Student: Two sequences to begin with. The target is a bacterial Smr domain-containing protein: MVKIINLEAGMPTVEQAQVRLLSEIRRARAERATAVKIIHGYGSSGVGGKLRTAMRSYLAQLRRGGKVGCYVAGEDWSVFHSEARELLSSCPELKRDRDLELGNPGITIALL
The starting binder is a 74-residue minibinder: SDEELEELFEEAKELFRKYVKKAKKKGSMKKSEKMRLLRKFQKIARIAKKRGNDKIIEEAIAAMIFVPEEFGDN

Predicted complex (target, then binder):
Amino acid sequence: MVKIINLEAGMPTVEQAQVRLLSEIRRARAERATAVKIIHGYGSSGVGGKLRTAMRSYLAQLRRGGKVGCYVAGEDWSVFHSEARELLSSCPELKRDRDLELGNPGITIALL
Amino acid sequence: SDEELEELFEEAKELFRKYVKKAKKKGSMKKSEKMRLLRKFQKIARIAKKRGNDKIIEEAIAAMIFVPEEFGDN
Repeated sequence: MVKIINLEAGMPTVEQAQVRLLSEIRRARAERATAVKIIHGYGSSGVGGKLRTAMRSYLAQLRRGGKVGCYVAGEDWSVFHSEARELLSSCPELKRDRDLELGNPGITIALL
Repeated sequence: SDEELEELFEEAKELFRKYVKKAKKKGSMKKSEKMRLLRKFQKIARIAKKRGNDKIIEEAIAAMIFVPEEFGDN
């Protein structure tokens, strides 16, 4: 099961988005999701890539803490990237993701 | 040569991205486009296997699997 986490909604601060991301990851685990599709935007939502940069940095931190597995930037969300193939192998439902192969910089995909 | 394999692979990846982007806009991929991608990646996988380039083998196989699954045998 893939859970979608929309962090753009409500124009949050970085700190609000971090709190929400962690909460939604915990909720997705409780619902037995295998992966999350995180929507953080990249520039068209007013603050440029600020939320994107901060959430990807926070995901790196969460991975070091064992709270997520591998993750892939939407720019790299392609069968030609090894981490994307790991995600697709672990969560086959992601093969049907509408953003796969489209280079959407406003998303990040993470394995739980 | 390994350089020729890399060039063929980059060309095939560009074509793959073009056809996949087009197919997502249209909702389907033409049979001729699917077959062109499959033939290109089959050739690349064969060459990469002879040269022991495991990375290109894996990526070429992934592309061949993705095309039939997403854009079907409809």
Where do they meet?

Tutor: On the target, mainly at two loop stretches, V79-F80 and D97 to L102, plus R85, K95 and R96 from its helices. That mixes greasy residues (V79, F80, L100, L102) with charged ones. The binder answers with helices 1 and 3, while F41 of helix 2 reaches target F80. Keep in mind that the structures and the verdicts are both computed: a structure prediction model scored each interface, and nothing here was measured.

Student: Take F16L/V20K/E59M/A63Y. In the starting binder, F16 lies against target V79, F80 and E101, V20 meets E101, and E59 and A63 both touch F80. Good or bad for binding?

Tutor: Bad, by a large predicted margin. The model no longer settles on a way for the two proteins to dock, so there are no new contacts to read. Losing the aromatic ring at 16 may contribute, but four substitutions came together and none can be singled out. The start remains the best design so far.

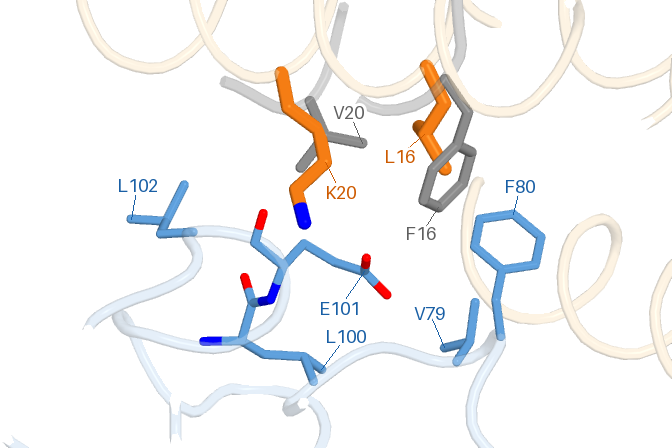
Close-up of F16L and V20K, laid onto the earlier design's pose, near target V79, F80, L100, E101 and L102, with old side chains gray, new ones orange and target residues blue. Each close-up shows one of several predicted models, with close polar atoms joined by dashes; the discussion ignores those that don't recur across predictions.

Student: Next, F41Y/E58D. F41 sits on target F80, and E58 forms a salt bridge with target R85. Determine whether binding rises.

Tutor: No, it is predicted to fall, and far. Again the docking is unsettled. D58 keeps the negative charge but is shorter, so it may reach R85 less easily. The pair can't be separated, and the start is kept.

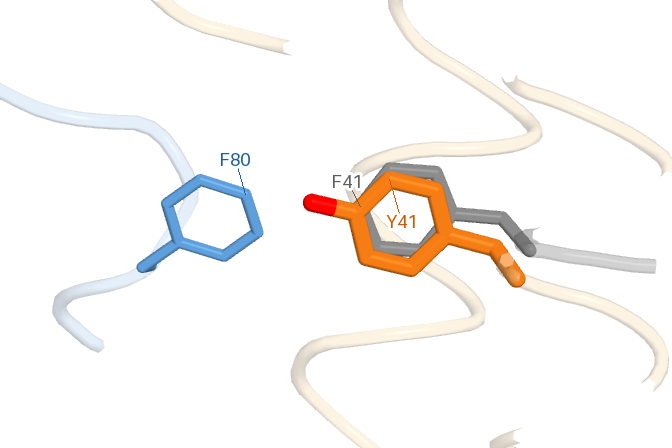
Close-up of F41Y beside target F80.

Student: What about F16Y/V20I/F41Y/E69Q? F16, V20 and F41 have the contacts already described, and E69 pairs with target K95 in a salt bridge. Tighter or looser?

Tutor: Looser, the model predicts, though by less than the previous two designs. Y16 still meets F80 and E101 and adds a hydrogen bond to E101, but loses V79. I20 and Y41 keep their neighbors. Q69 hydrogen-bonds to K95, yet has no charge to offer it, which may be part of the cost. The start stands.

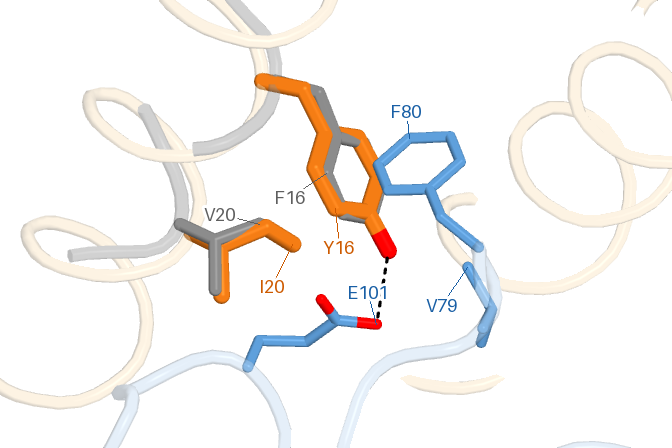
Close-up of F16Y and V20I near target V79, F80 and E101.

Student: Now F16W/K21R/E59F. F16 covers V79, F80 and E101, E59 touches F80, and K21 only grazes target L102. Would this variant hurt the binder's grip on the target?

Tutor: Yes, it is expected to weaken binding greatly, with no reliable docking to inspect. Tryptophan is bulkier than phenylalanine and may not fit at 16, but that is a guess, since two other positions changed too. The start is still the one to beat.

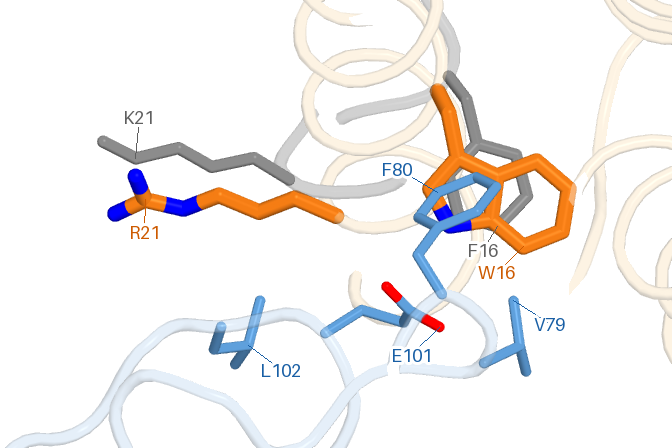
Close-up of F16W and K21R near target V79, F80, E101 and L102.

Student: Try K13E/A62F/E70N. K13 lies against F80, A62 makes only slight contact with V79 and R85, and E70 rests on K95. Good or bad for binding?

Tutor: Bad, with a large predicted drop. Oddly, the contacts look busy: F62 reaches V79, R85 and L88, E59 gains a salt bridge with R85, and E13 and N70 keep their old partners. Only F66's contact with E101 goes. The contacts don't explain the result, and the start is kept.

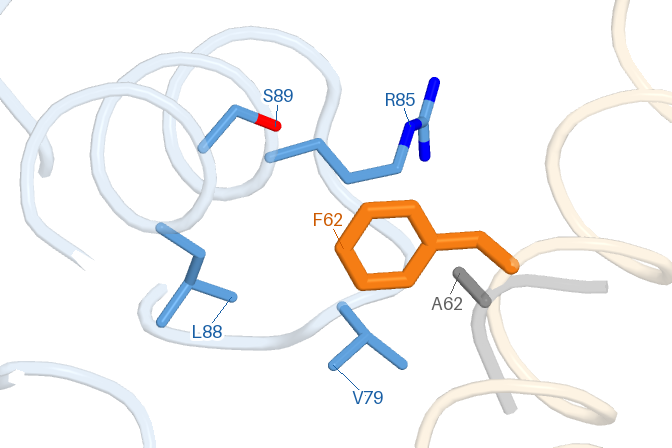
Close-up of A62F near target V79, R85, L88 and S89.

Student: F9M/E70M, then. F9 touches F80 and E70 rests on K95. Determine whether binding rises.

Tutor: Yes, it is predicted to rise. M9 stays on F80, while M70 now covers R96 as well as K95. Methionine's long, nonpolar chain may lie well along those two long side chains. K24 loses one hydrogen bond, to the backbone of R98. The two changes came together, so they share the credit. Both M9 and M70 are carried forward in the new best design so far.

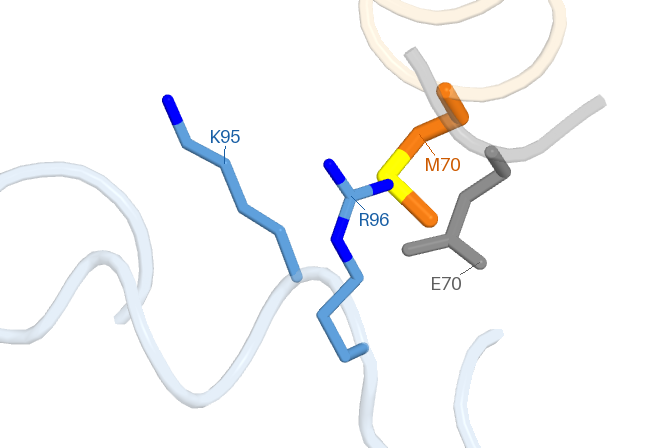
Close-up of E70M near target K95 and R96.

Student: On that background, F16Y/D54K/E59Q/D73N. F16 covers V79, F80 and E101, E59 touches F80, and D54 and D73 have no steady contact with the target. Tighter or looser?

Tutor: Tighter, according to the prediction. Y16 keeps all three neighbors and adds a hydrogen bond to E101. Q59 stays on F80 and hydrogen-bonds to its backbone. K54 and N73 still touch nothing steadily. The added polar contacts may help, though no variant isolates them. All four substitutions are carried forward.

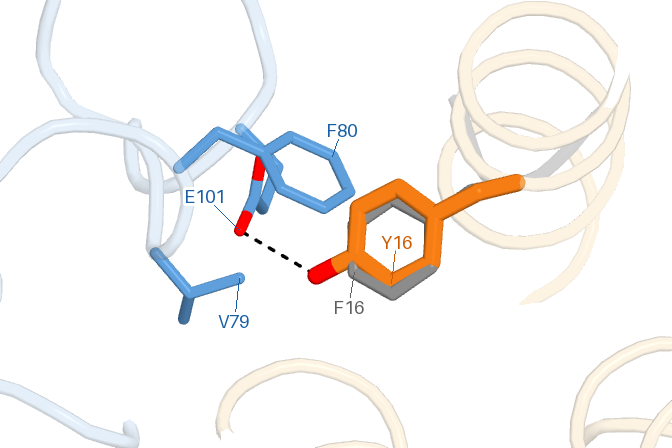
Close-up of F16Y near target V79, F80 and E101.

Student: K13F/Q59I/F66Y/E69L next. K13 and Q59 lie against F80, Q59 with its backbone hydrogen bond, F66 fills in against V79 and L100, and E69 holds K95 by a salt bridge. Would this hurt the grip?

Tutor: Yes, it should weaken binding severely, on the model's reckoning, and the docking is lost from view. L69 has no charge to pair with K95, a plausible part of the loss among four changes. The best design so far is unchanged.

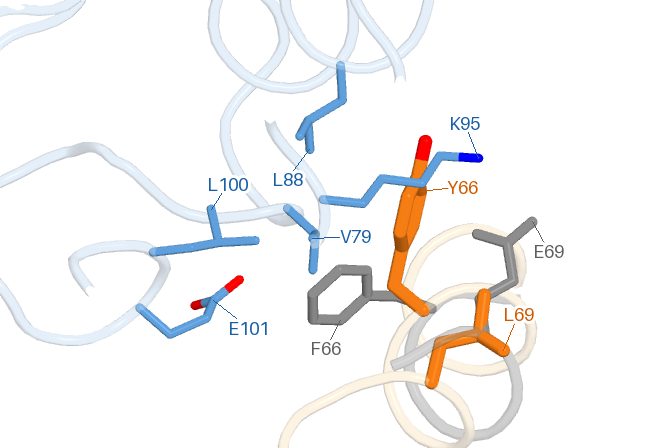
Close-up of F66Y and E69L near target V79, L88, K95, L100 and E101.

Student: Y16I/E58K/A63Y. Y16 has its three neighbors and the E101 hydrogen bond, E58 its salt bridge with R85, and A63 touches F80. Good or bad for binding?

Tutor: Bad, and the predicted loss is large. Y63 looks productive, with hydrogen bonds to target S78 and E101 and contact with V79, F80 and E101. But I16 keeps only E101, F41 leaves F80, and K58 has no steady partner. Lysine would repel R85, one likely cost. Nothing is carried forward.

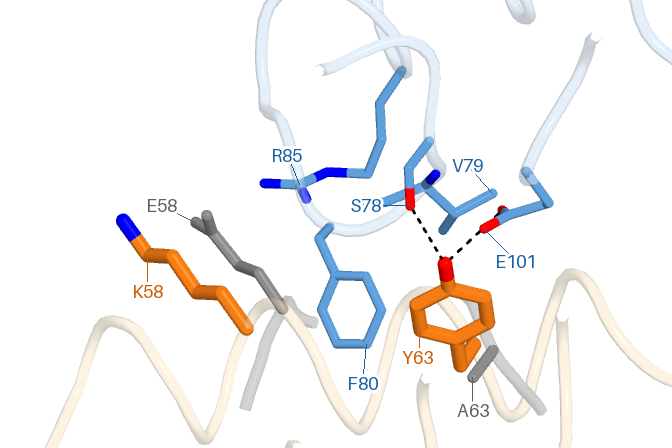
Close-up of A63Y and E58K near target S78, V79, F80, R85 and E101.

Student: Y16L/K34I/Q59K/N74Q. Y16 and Q59 hold the contacts you've given, while K34 and N74 have no steady ones. Determine whether binding rises.

Tutor: No, it falls a long way in the prediction. L16 touches only F80, and K59 stays on F80 without the backbone hydrogen bond. I34 meets nothing and Q74 just brushes R96. Leucine can't replace tyrosine's hydrogen bond to E101, which probably matters here, though other changes may share the blame. The best stays put.

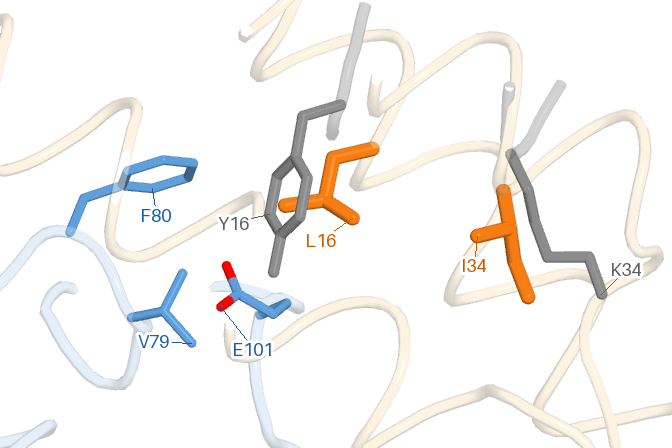
Close-up of Y16L and K34I near target V79, F80 and E101.

Student: K24E/A63Y. K24 hydrogen-bonds to the backbones of target D97 and L100 and lies against L102. A63 touches F80. Tighter or looser?

Tutor: Looser, as predicted, though not among the steepest drops. E24 still meets L102 but loses both hydrogen bonds, and Y63 has only a faint contact with F80. A negative charge beside D97 is probably unwelcome. The earlier best is kept.

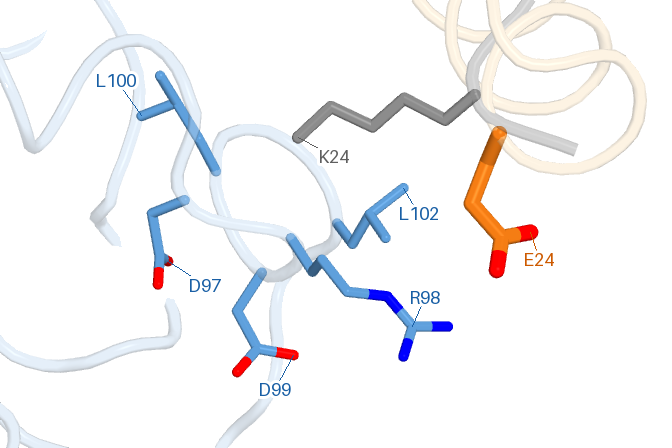
Close-up of K24E near target D97, R98, D99, L100 and L102.

Student: Y16F/K21E/A62T. Y16 has its usual contacts, K21 now lies on L102, and A62 on V79. Would this hurt the grip?

Tutor: Yes, a large weakening is predicted. F16 covers the same three residues but has no hydroxyl to bond E101. E21 still reaches L102, and T62 adds R85 to V79. Elsewhere, Q59 loses its backbone hydrogen bond and F66 leaves L100. The missing hydroxyl may contribute, but it isn't isolated. No change is kept.

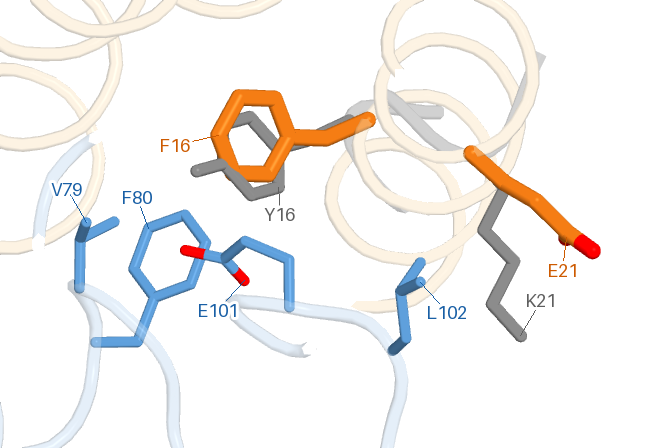
Close-up of Y16F and K21E near target V79, F80, E101 and L102.

Student: K13L/Y16L/K34I/Q59L. K13, Y16 and Q59 all touch F80, and K34 is away from the target. Good or bad for binding?

Tutor: Bad, with another large predicted fall and no dependable docking. The design trades three polar side chains at the interface for leucine, giving up the hydrogen bonds of Y16 and Q59, a likely cost. The best design so far holds.

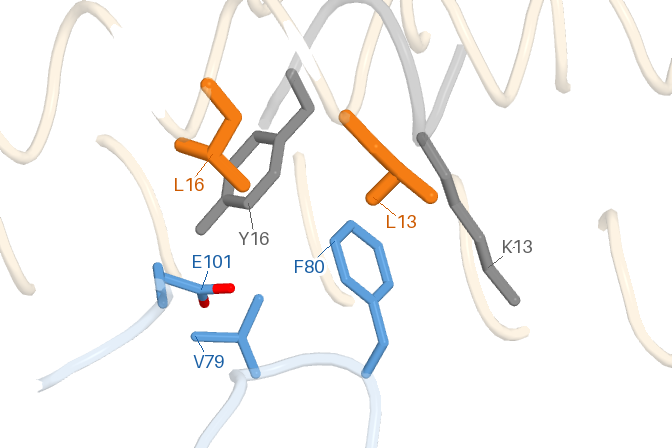
Close-up of Y16L and K13L near target V79, F80 and E101.

Student: K13I/K24F. K13 touches F80, and K24 has its two backbone hydrogen bonds plus L102. Determine whether binding rises.

Tutor: No, it is predicted to fall sharply. I13 remains on F80. F24 lies against D97, R98 and L102, and its own backbone hydrogen-bonds to R98. R17 even gains a salt bridge with E101. Still, phenylalanine's side chain can't make lysine's hydrogen bonds, which may outweigh those gains. The substitutions are dropped.

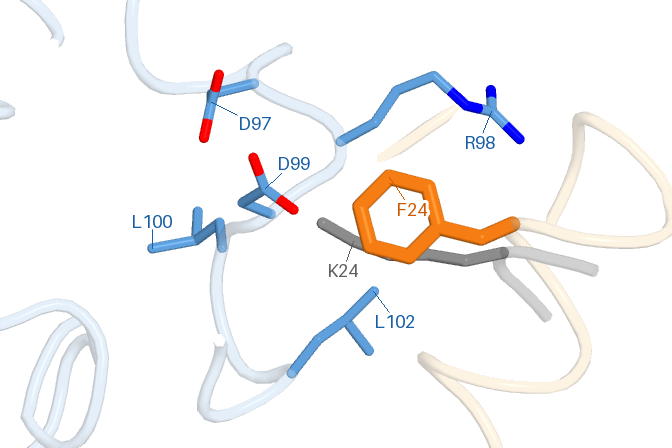
Close-up of K24F near target D97, R98, D99, L100 and L102.

Student: R17K/K55S/P68I. None of the three has a steady contact with the target. Tighter or looser?

Tutor: Tighter, the model predicts. Yet K17, S55 and I68 touch nothing steadily either, and Q59 loses its hydrogen bond to the F80 backbone while staying against F80. The contacts don't explain the gain. All three are carried forward into a new best design so far.

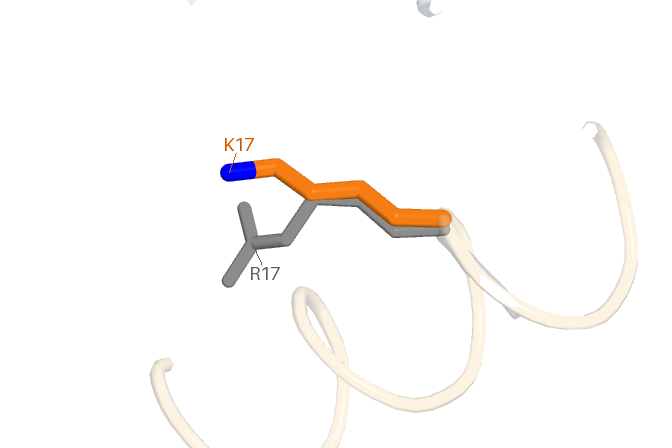
Close-up of R17K, with no target residue close enough to be drawn.

Student: V20L/F66E. V20 touches E101, and F66 lies against V79, L100 and E101. Would this hurt the grip?

Tutor: Yes, a large loss is expected. The binder docks differently, and neither L20 nor E66 keeps a steady contact. Putting a negative charge where an aromatic ring met greasy residues and E101 is a likely problem. The previous best remains.

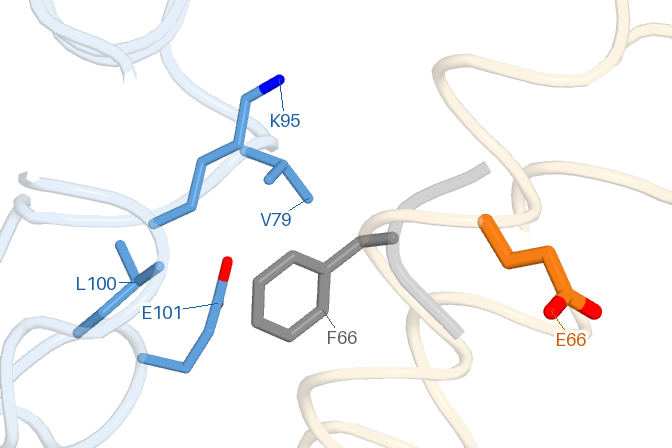
Close-up of F66E near target V79, K95, L100 and E101.

Student: K24R/Q59M/E69I/M70E. K24 has its backbone hydrogen bonds and L102, Q59 touches F80, E69 pairs with K95, and M70 covers K95 and R96. Good or bad for binding?

Tutor: Bad, by a wide predicted margin. R24 keeps the hydrogen bond to L100's backbone but loses D97's. M59 stays on F80, I69 has no steady partner, and E70 has only slight contact with K95 and R96. Losing E69's charge opposite K95 probably hurts, alongside the rest. None is adopted.

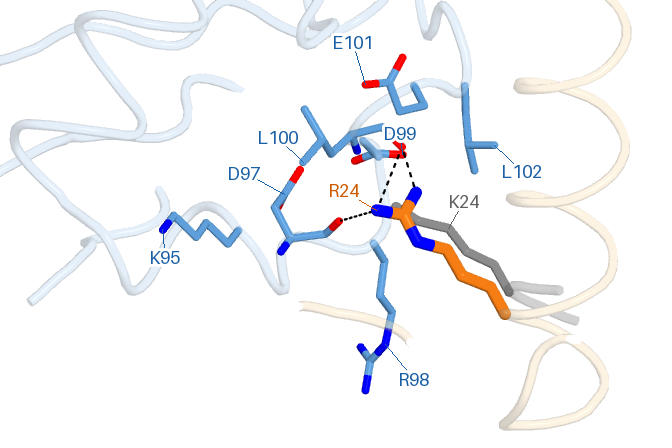
Close-up of K24R near target K95, D97, R98, D99, L100, E101 and L102.

Student: Y16F/F41H/A63Y/F66L. Y16 and F66 both cover V79 and E101, Y16 also F80 and F66 also L100, while F41 and A63 touch F80. Determine whether binding rises.

Tutor: No, it drops heavily in the prediction. F16, Y63 and L66 keep their neighbors, but the hydrogen bond to E101 is gone, H41 loses F80 and M70 leaves K95. Histidine is more polar than phenylalanine, so it may suit F80 less. The design isn't kept.

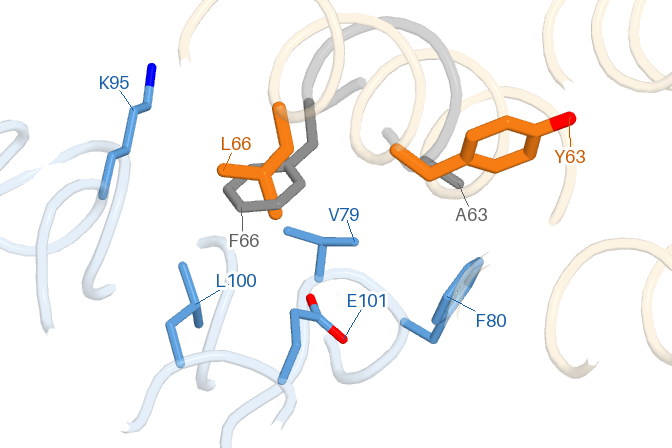
Close-up of F66L and A63Y near target V79, F80, K95, L100 and E101.

Student: F41Y/E58Q/E69K. F41 touches F80, E58 pairs with R85, and E69 with K95. Tighter or looser?

Tutor: Looser, in the model's view, by a moderate amount. Y41 stays on F80, Q58 has only a weak contact with R85, and K69 has none that lasts. Both salt bridges are lost, and K69 would repel K95, a likely reason. The best design so far is not replaced.

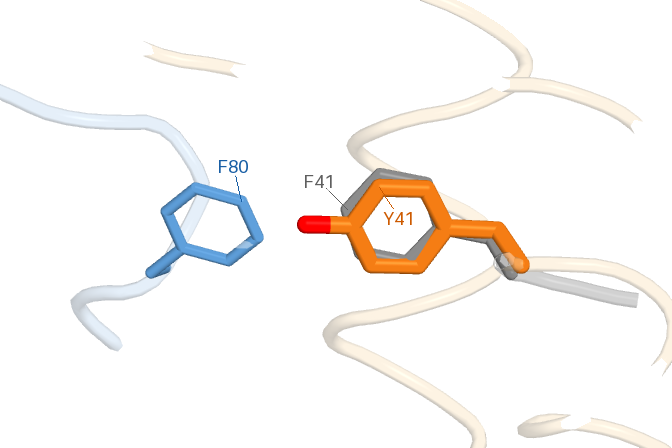
Close-up of F41Y beside target F80.

Student: So which design finishes on top?

Tutor: The one combining F9M/E70M, F16Y/D54K/E59Q/D73N and R17K/K55S/P68I, predicted to bind far better than the start: SDEELEELMEEAKELYKKYVKKAKKKGSMKKSEKMRLLRKFQKIARIAKKRGNKSIIEQAIAAMIFVIEMFGNN

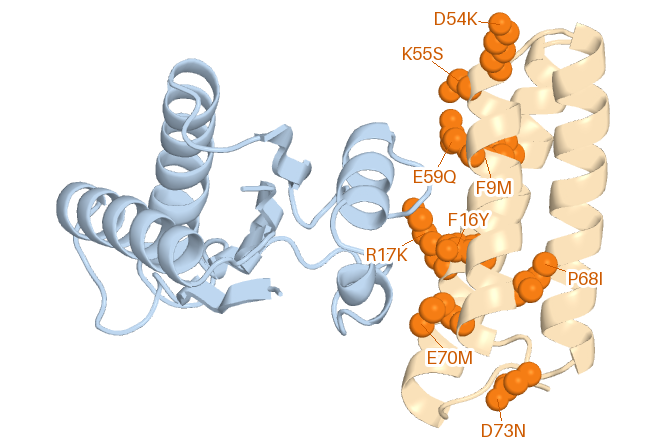
The whole final complex, target pale blue and binder pale orange, with side chains that differ from the start as orange spheres.

Student: What does this target want from a binder, then?

Tutor: The predictions favor an aromatic at 16, against V79, F80 and E101. Tyrosine adds a hydrogen bond to E101, though it also appeared in one losing group, and leucine, isoleucine and tryptophan appeared only in losing ones. They favor keeping phenylalanine at 66 and 41, and lysine at 24 for the backbones of D97 and L100. Acidic residues suit 58 and 69, facing R85 and K95, so avoid neutral or positive replacements there. At 70, methionine over K95 and R96 is favored. At 59, glutamine sits in the best design, and greasy replacements or lysine came only with losses. Small alanine at 63 looks safer than tyrosine, which lost in every combination.

Hold all this loosely: every design changed several residues at once, so these are patterns, not isolated effects. And more contacts did not always mean a better prediction, while one gain came from residues that touch nothing.